The surface this nanobody covers on the general stress protein from Bacillaceae has three parts: a helical patch presenting proline, isoleucine and glutamate, a polar lysine-histidine-glutamate loop, and a loop carrying histidine and tryptophan side by side.

Target: MSEKVMEIQLMDEWKELLTSHTPTLVLKHSTTCPISAEAYNQFIAYVNDQDNDEIKFALVKVIEQRPISNQIAEDLNLKHESPQCILVKDQQVIWSATHWAVTKEAITEQI

Starting nanobody: QVQLVESGGGSVQAGGSLRLSCVASGDTSGINSLGWFRQAPGKEREGVAALMLRRGETYYADSVKGRFTVSLDNAKNTVYLQMNSLKPEDTALYYCAAEVEIDSSEGYSLYEFYWGQGTQVTVSA

A model of the two together, with the target as the first chain:
Amino acid sequence: MSEKVMEIQLMDEWKELLTSHTPTLVLKHSTTCPISAEAYNQFIAYVNDQDNDEIKFALVKVIEQRPISNQIAEDLNLKHESPQCILVKDQQVIWSATHWAVTKEAITEQI
Amino acid sequence: QVQLVESGGGSVQAGGSLRLSCVASGDTSGINSLGWFRQAPGKEREGVAALMLRRGETYYADSVKGRFTVSLDNAKNTVYLQMNSLKPEDTALYYCAAEVEIDSSEGYSLYEFYWGQGTQVTVSA
């Protein structure tokens, strides 16, 4: 189940996801933030509850991978927040949520 | 800096109700969200309910939806947690927490978290 989520650790991994034909749900996660811990649990709960091969799931640790986190904001023209959950399709932001709004319920409404 | 003081904890039998209060003081102008976490012995701390003050939205953990209500009295800088239909599983130390925006760099916001000392809620079967 956690194997469905790719942790982005290289810039090329982000660029490949960005150019993919498959929509990607990306979580920007801070390992030191209590709200981000709750968002992570919500994100993982969503991923574990569905069997959908038509969506890619990815996570970036915003402190450990600062250059990649910054590049995501630039590539999507979307102000960085953490936690931040982003649905990307065809290189565009379809939906995003931040902080306490990152919930399994909110993700389910979009996918 | 923000100071948070909780009150209203106590012991109650299952099915009972309690209302927790948290008074925020100090420099409260940067509060982005205000709410409640809890921690039971041997478990990780978890979010319970929160108000997203700038968005006017609320968050509830699945385990408390329909039973707990978070609210704010702006005049008193006080957030409340109304806890109804309490269960033994709700037994925990309850913390008020504030998410405060403290600085923003170009394209970047920084947040700090401030915590109260906690108030104990004990629900007996």

All structures are computed, and every outcome comes from comparing predicted interfaces rather than from measurement. Numbering is sequential along each chain, not an antibody scheme.

At the start, the binder's Ser33, Phe37, Ala50, Met52 and Tyr59 surround target Trp100, while CDR3 reaches the polar loop and the helical patch. Each mutant is built on the template, the best binder so far.

We begin with asparagine 32 to threonine, glutamate 99 to leucine and tyrosine 111 to lysine. Asn32 grazes target His99; Glu99 and Tyr111 pack against it and hydrogen-bond to target His99 and Glu81, respectively. Predicted binding falls steeply. No reliable pose emerges, plausibly because both hydrogen-bonding side chains are replaced.

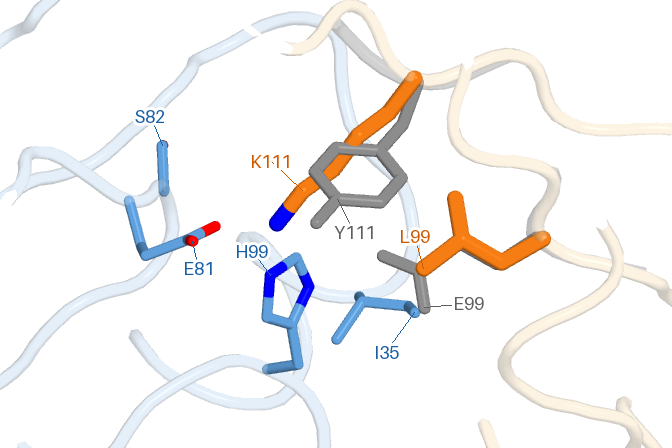
Tyrosine 111 to lysine and glutamate 99 to leucine, overlaid on the template pose, with old side chains gray, new ones orange, and target Ile35, Glu81, Ser82 and His99 blue. Only one of the repeated predictions is pictured each time, with dashes for its possible hydrogen bonds; only those that persist from model to model count as bonds in the text.

Next come serine 109 to histidine and tyrosine 111 to leucine, replacing hydrogen-bond partners of target Lys79 and Glu81. Relative to the template, the pair seems to strongly disfavor the modelled complex. The binder cannot be placed with confidence; leucine's lack of a hydroxyl may contribute.

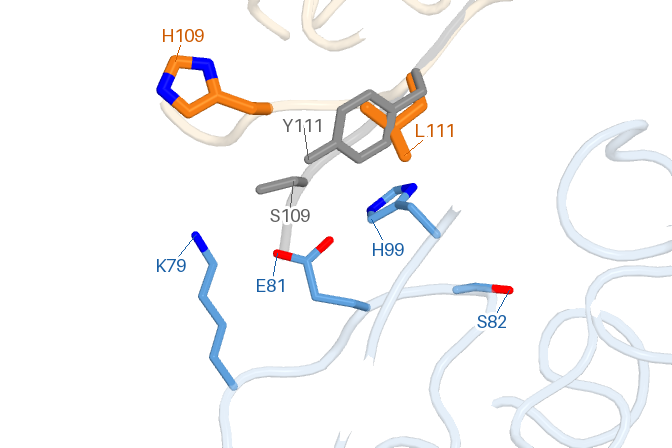
Tyrosine 111 to leucine and serine 109 to histidine, overlaid near target Lys79, Glu81 and His99.

Another mutant combines asparagine 32 to lysine, serine 109 to alanine and tyrosine 111 to glutamine, at the same contacts with target His99, Lys79 and Glu81. The computed call is very unfavorable. Again no pose is convincing. All three mutants lose Tyr111, which implicates it without isolating it.

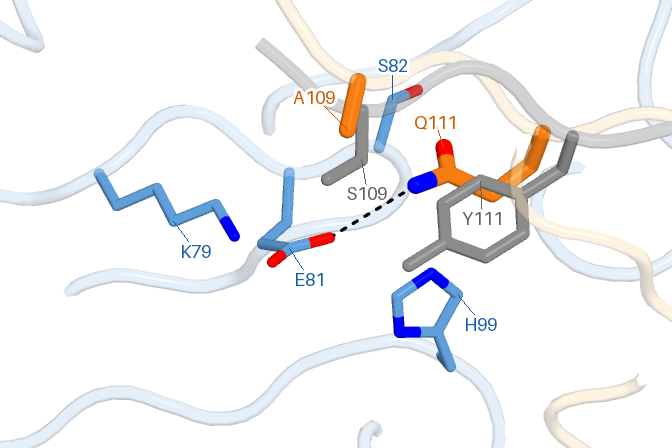
Tyrosine 111 to glutamine and serine 109 to alanine, near target Lys79, Glu81 and His99.

Serine 33 to arginine and tyrosine 59 to leucine alter two neighbors of target Trp100, one hydrogen-bonded to it and one packed against it. Introducing them is expected to lower binding sharply. The placement is uncertain, but arginine may be too large for serine's spot.

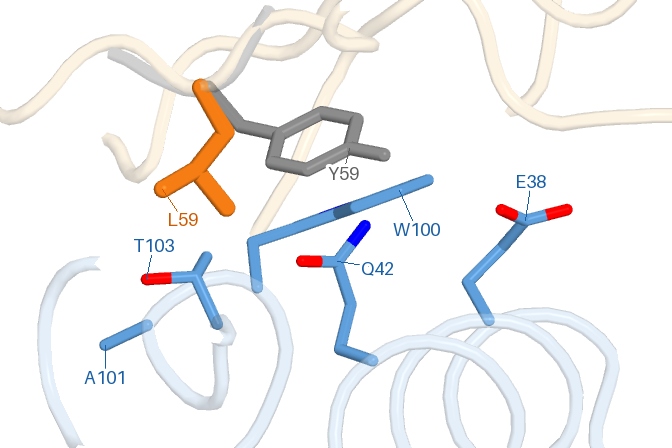
Tyrosine 59 to leucine, overlaid near target Glu38, Trp100 and Thr103.

Alanine 50 to tyrosine and serine 109 to glutamine enlarge residues touching target Trp100 and Lys79, respectively. Modelled binding goes far down. With no dependable pose, crowding is only a guess.

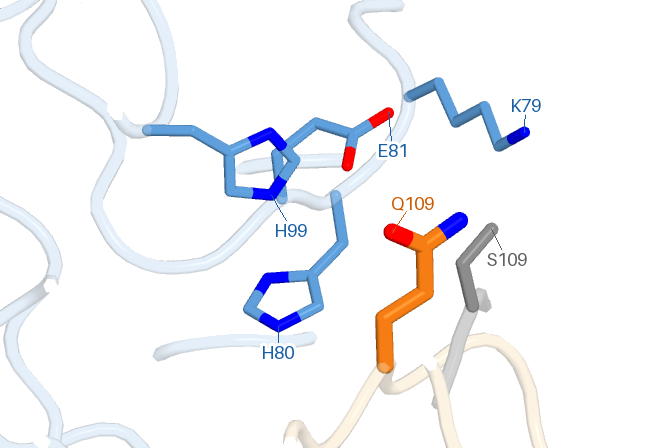
Serine 109 to glutamine, near target Lys79, His80 and Glu81.

In CDR3, glycine 107 to arginine accompanies phenylalanine 113 to methionine. The glycine brushes target Lys79 and His80; the phenylalanine rests on target Pro34 and Ile35. The pair is predicted to favor the complex, and this becomes the template. Arg107 forms a backbone-to-backbone hydrogen bond with target His80, binder Ser105 gains a backbone bond to target Lys79, and Met113 stays on Ile35. Replacing flexible glycine may steady the loop, though either mutation could be responsible.

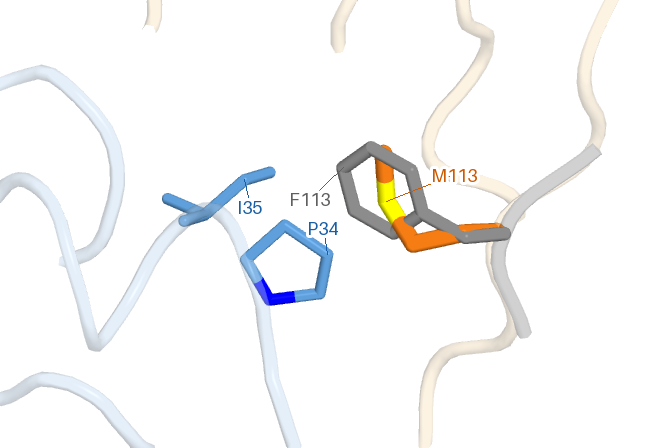
Phenylalanine 113 to methionine, beside target Pro34 and Ile35.

Serine 105 to arginine, arginine 107 to valine and serine 109 to aspartate change residues hydrogen-bonded to target Lys79 and His80. The predicted effect is unfavorable. Positions 105 and 107 disengage, while Asp109 bonds to target Ser30 and leans on target Ile63. These new contacts apparently do not make up for leaving the polar loop.

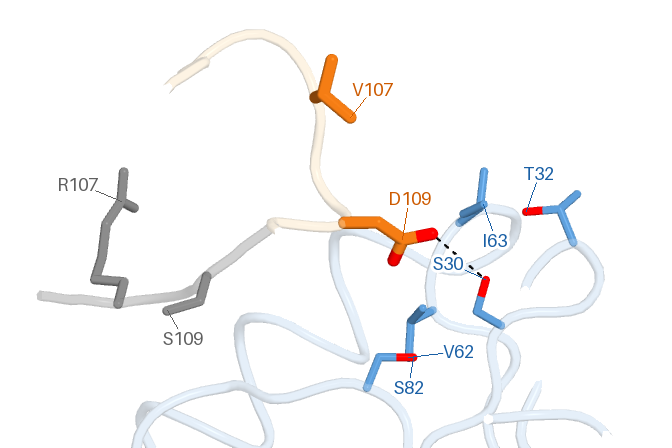
Serine 109 to aspartate and arginine 107 to valine, with the template laid onto the new pose, near target Ser30, Ile63 and Ser82.

Tyrosine 59 to tryptophan comes with tyrosine 108 to proline. Tyr59 here bonds to target Glu38 and contacts target Trp100 and Thr103; Tyr108 lies against target His80. Together they are expected to weaken binding greatly. No pose is trustworthy. Proline could distort CDR3, but the two effects cannot be separated.

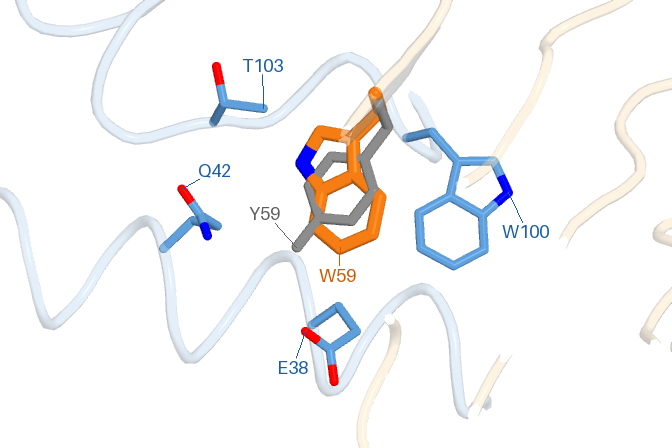
Tyrosine 59 to tryptophan, overlaid near target Glu38, Trp100 and Thr103.

Now take glutamate 57 to isoleucine and serine 105 to threonine. Glu57 has no lasting contact, and Ser105 has its backbone bond to target Lys79. Predicted binding goes up, and both mutations enter the template. Thr105 keeps the bond, Ile57 just reaches target Ala101, and binder Met52 picks up target His99. A nonpolar residue may suit this edge, although the contacts change little.

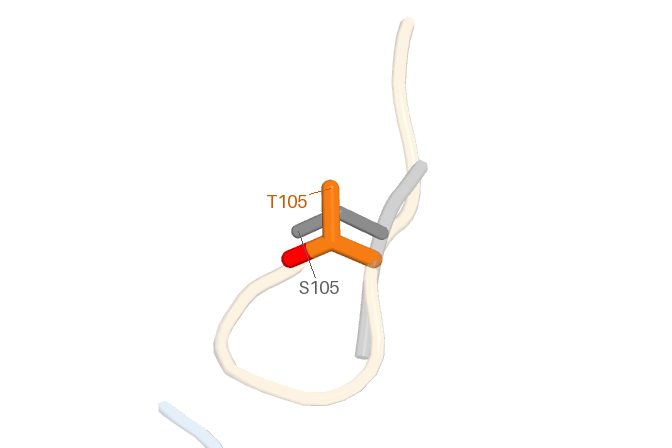
Serine 105 to threonine, with no target residue close enough to draw.

Methionine 52 to aspartate, aspartate 103 to glycine and glutamate 106 to aspartate follow. Met52 packs against target His99 and Trp100, Asp103 has no steady partner, and Glu106 skims target Lys79. The modelled complex seems about as favorable, so the template stays. Asp52 bonds to Trp100's backbone and binder Arg55 and Ile57 gain packing, but binder Ser109 loses a backbone bond it had with target His80, perhaps an even trade.

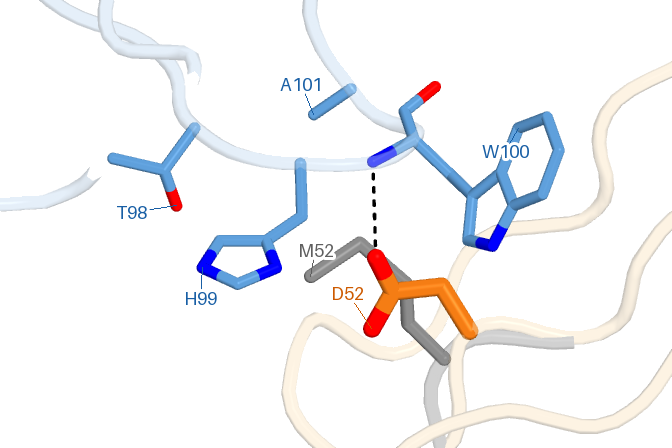
Methionine 52 to aspartate, near target His99, Trp100 and Ala101.

Glycine 30 to asparagine and glutamate 106 to aspartate change one residue without steady contact and one that skims target Lys79. The computed call is neutral, and neither is kept. Contacts are unchanged, as suits peripheral positions.

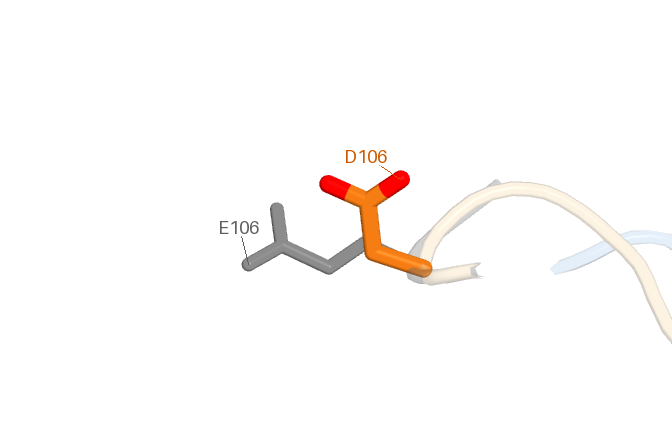
Glutamate 106 to aspartate, with no target residue within drawing range.

Leucine 34 to isoleucine, off the interface, is paired with methionine 52 to aspartate, against target His99 and Trp100. Introducing them leaves predicted binding about level, and the template stands. Asp52 again bonds to Trp100's backbone while binder Ser109 releases target His80, suggesting the same trade.

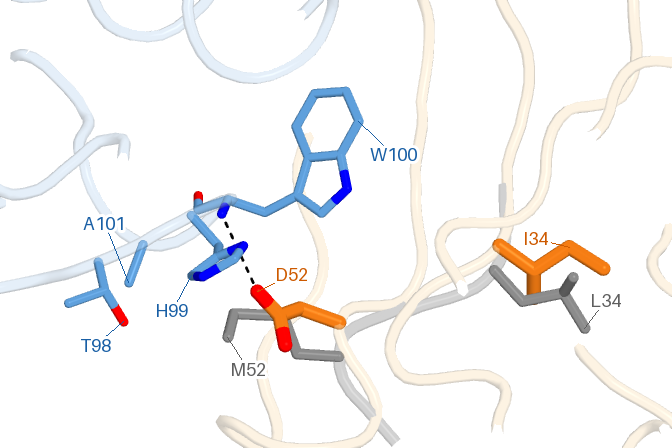
Methionine 52 to aspartate and leucine 34 to isoleucine, with target His99, Trp100 and Ala101.

Methionine 52 to valine and serine 109 to threonine involve both target loops: His99 and Trp100 for the first, Lys79 and His80 for the second. Computed binding drops heavily. Val52 keeps only Trp100, Thr109 keeps only Lys79, and binder Tyr111 loses its bond to target Glu81. Branching near the backbone may fit poorly at either site.

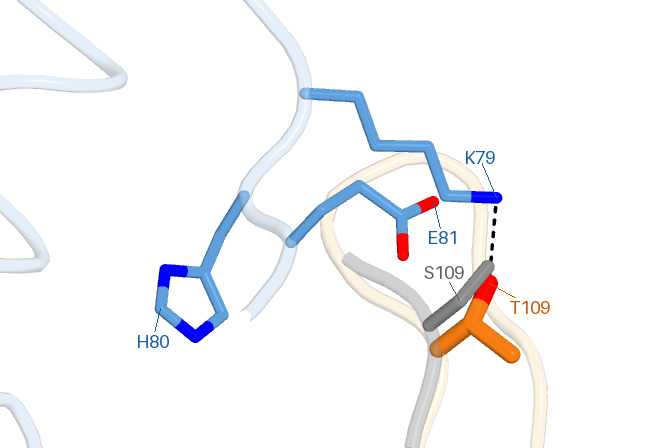
Serine 109 to threonine, beside target Lys79, His80 and Glu81.

Asparagine 32 to valine, methionine 52 to aspartate and tyrosine 59 to tryptophan come together. On the target, Asn32 grazes His99, Met52 contacts His99 and Trp100, and Tyr59 contacts Trp100 and Thr103. The combination seems to favor the predicted complex and becomes the template. Val32 has no steady contact, Asp52 repeats its trade, binder Arg55 reaches His99, and Trp59 spans target Glu38 and Trp100. Since earlier Asp52 mutants are neutral, the broader ring is a plausible contributor, though Val32 may matter too. It also points to proline as the trouble in the earlier Trp59 mutant.

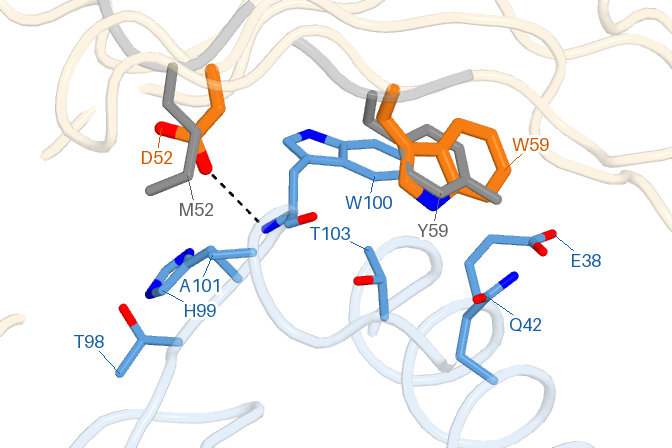
Methionine 52 to aspartate and tyrosine 59 to tryptophan, near target Glu38, His99 and Trp100.

Alanine 50 to valine and aspartate 52 to methionine change two residues lying against target Trp100. The computed verdict is strongly unfavorable. Both still touch Trp100, but binder Ser33 and Gly47 lose their hydrogen bonds to target Trp100 and Glu38. Earlier templates tolerate methionine, so I suspect valine's bulk.

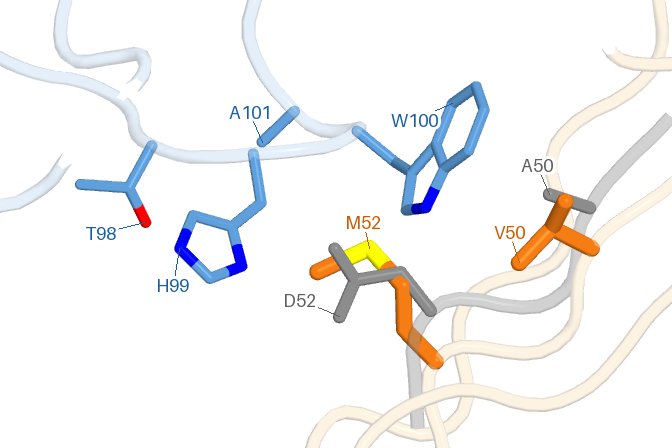
Aspartate 52 to methionine and alanine 50 to valine, near target His99 and Trp100.

Serine 33 to valine, aspartate 52 to tyrosine and tryptophan 59 to leucine replace both hydrogen-bond partners of target Trp100 and a ring beside it. They are expected to lower binding severely. No credible pose remains, probably because polarity and shape around Trp100 change at once.

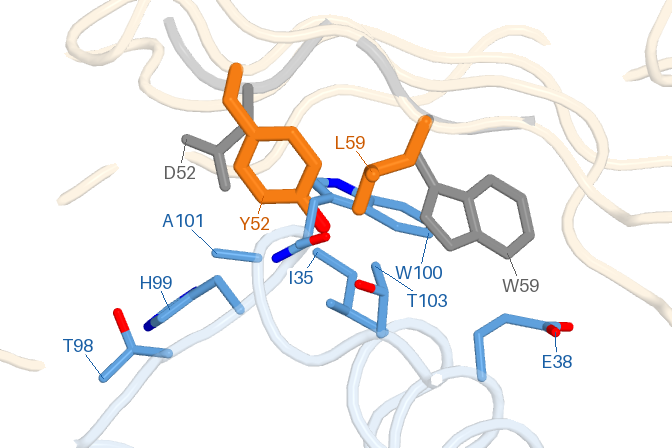
Aspartate 52 to tyrosine and tryptophan 59 to leucine, overlaid near target Glu38, His99 and Trp100.

Serine 33 to alanine comes with arginine 55 to leucine. Ser33 bonds to target Trp100, and Arg55 lies along target His99 and Ala101. Predicted binding goes down. Both replacements make only glancing contact, and binder Asp52 loses its bond to Trp100's backbone, suggesting that these residues support one another.

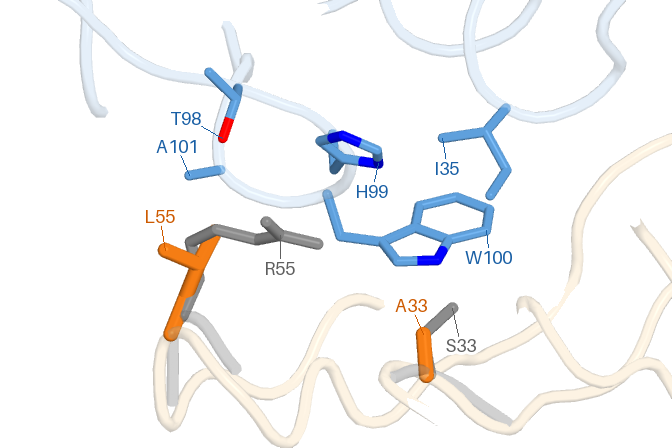
Arginine 55 to leucine and serine 33 to alanine, near target His99, Trp100 and Ala101.

Aspartate 52 to methionine and tryptophan 59 to threonine replace the partner of target Trp100's backbone and the ring spanning target Glu38 and Trp100. Relative to the template, they strongly disfavor the modelled complex. Met52 touches target Trp100 and Ala101, Thr59 touches target Trp100 and Thr103, and binder Lys65 gains a salt bridge to target Glu105. However, binder Arg55, Ile57 and Tyr111 all lose packing, so threonine may be too small to seat the binder well.

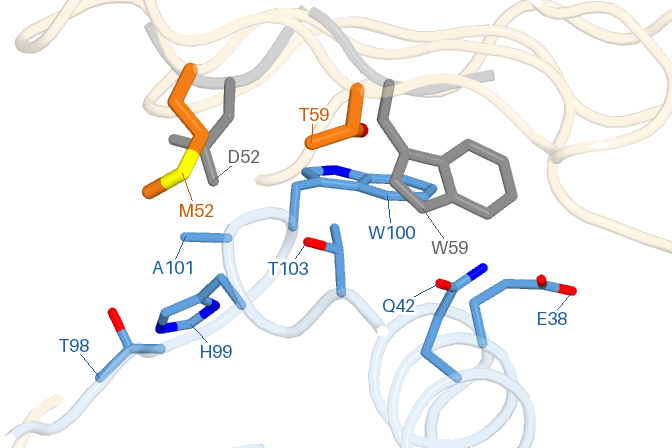
Aspartate 52 to methionine and tryptophan 59 to threonine, near target Glu38, Trp100 and Thr103.

The best design is therefore the template carrying Val32, Asp52, Ile57, Trp59, Thr105, Arg107 and Met113. Its interface is confidently modelled, and it is predicted to bind far better than the start.

Best design: QVQLVESGGGSVQAGGSLRLSCVASGDTSGIVSLGWFRQAPGKEREGVAALDLRRGITWYADSVKGRFTVSLDNAKNTVYLQMNSLKPEDTALYYCAAEVEIDSTERYSLYEMYWGQGTQVTVSA

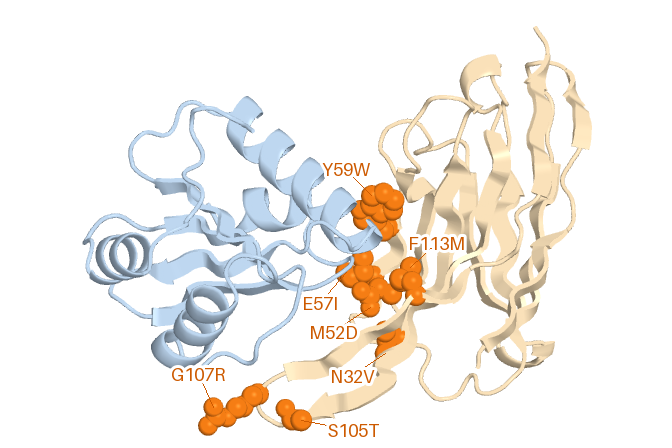
The whole final complex, target pale blue and binder pale orange, with side chains that differ from the start as orange spheres.

The predictions favor a binder that fits closely around target Trp100: small Ser33 and Ala50, aromatic Phe37, a large ring at 59, and Asp52 bonding to the target backbone, with Arg55 and Ile57 alongside. Binder Glu99 and Tyr111 supply hydrogen bonds to target His99 and Glu81, while Thr105, Arg107 and a compact Ser109 hold target Lys79 and His80, partly through backbone bonds. Nonpolar Met113 and Trp115 on the binder cover the target's Pro34 and Ile35 patch.

The mutants predicted to fare badly add bulk at 33 or 50, put leucine or threonine at 59 or proline at 108, or replace Arg55, Glu99, Ser109 or Tyr111. Those are the changes to avoid, bearing in mind that each is seen only alongside other mutations.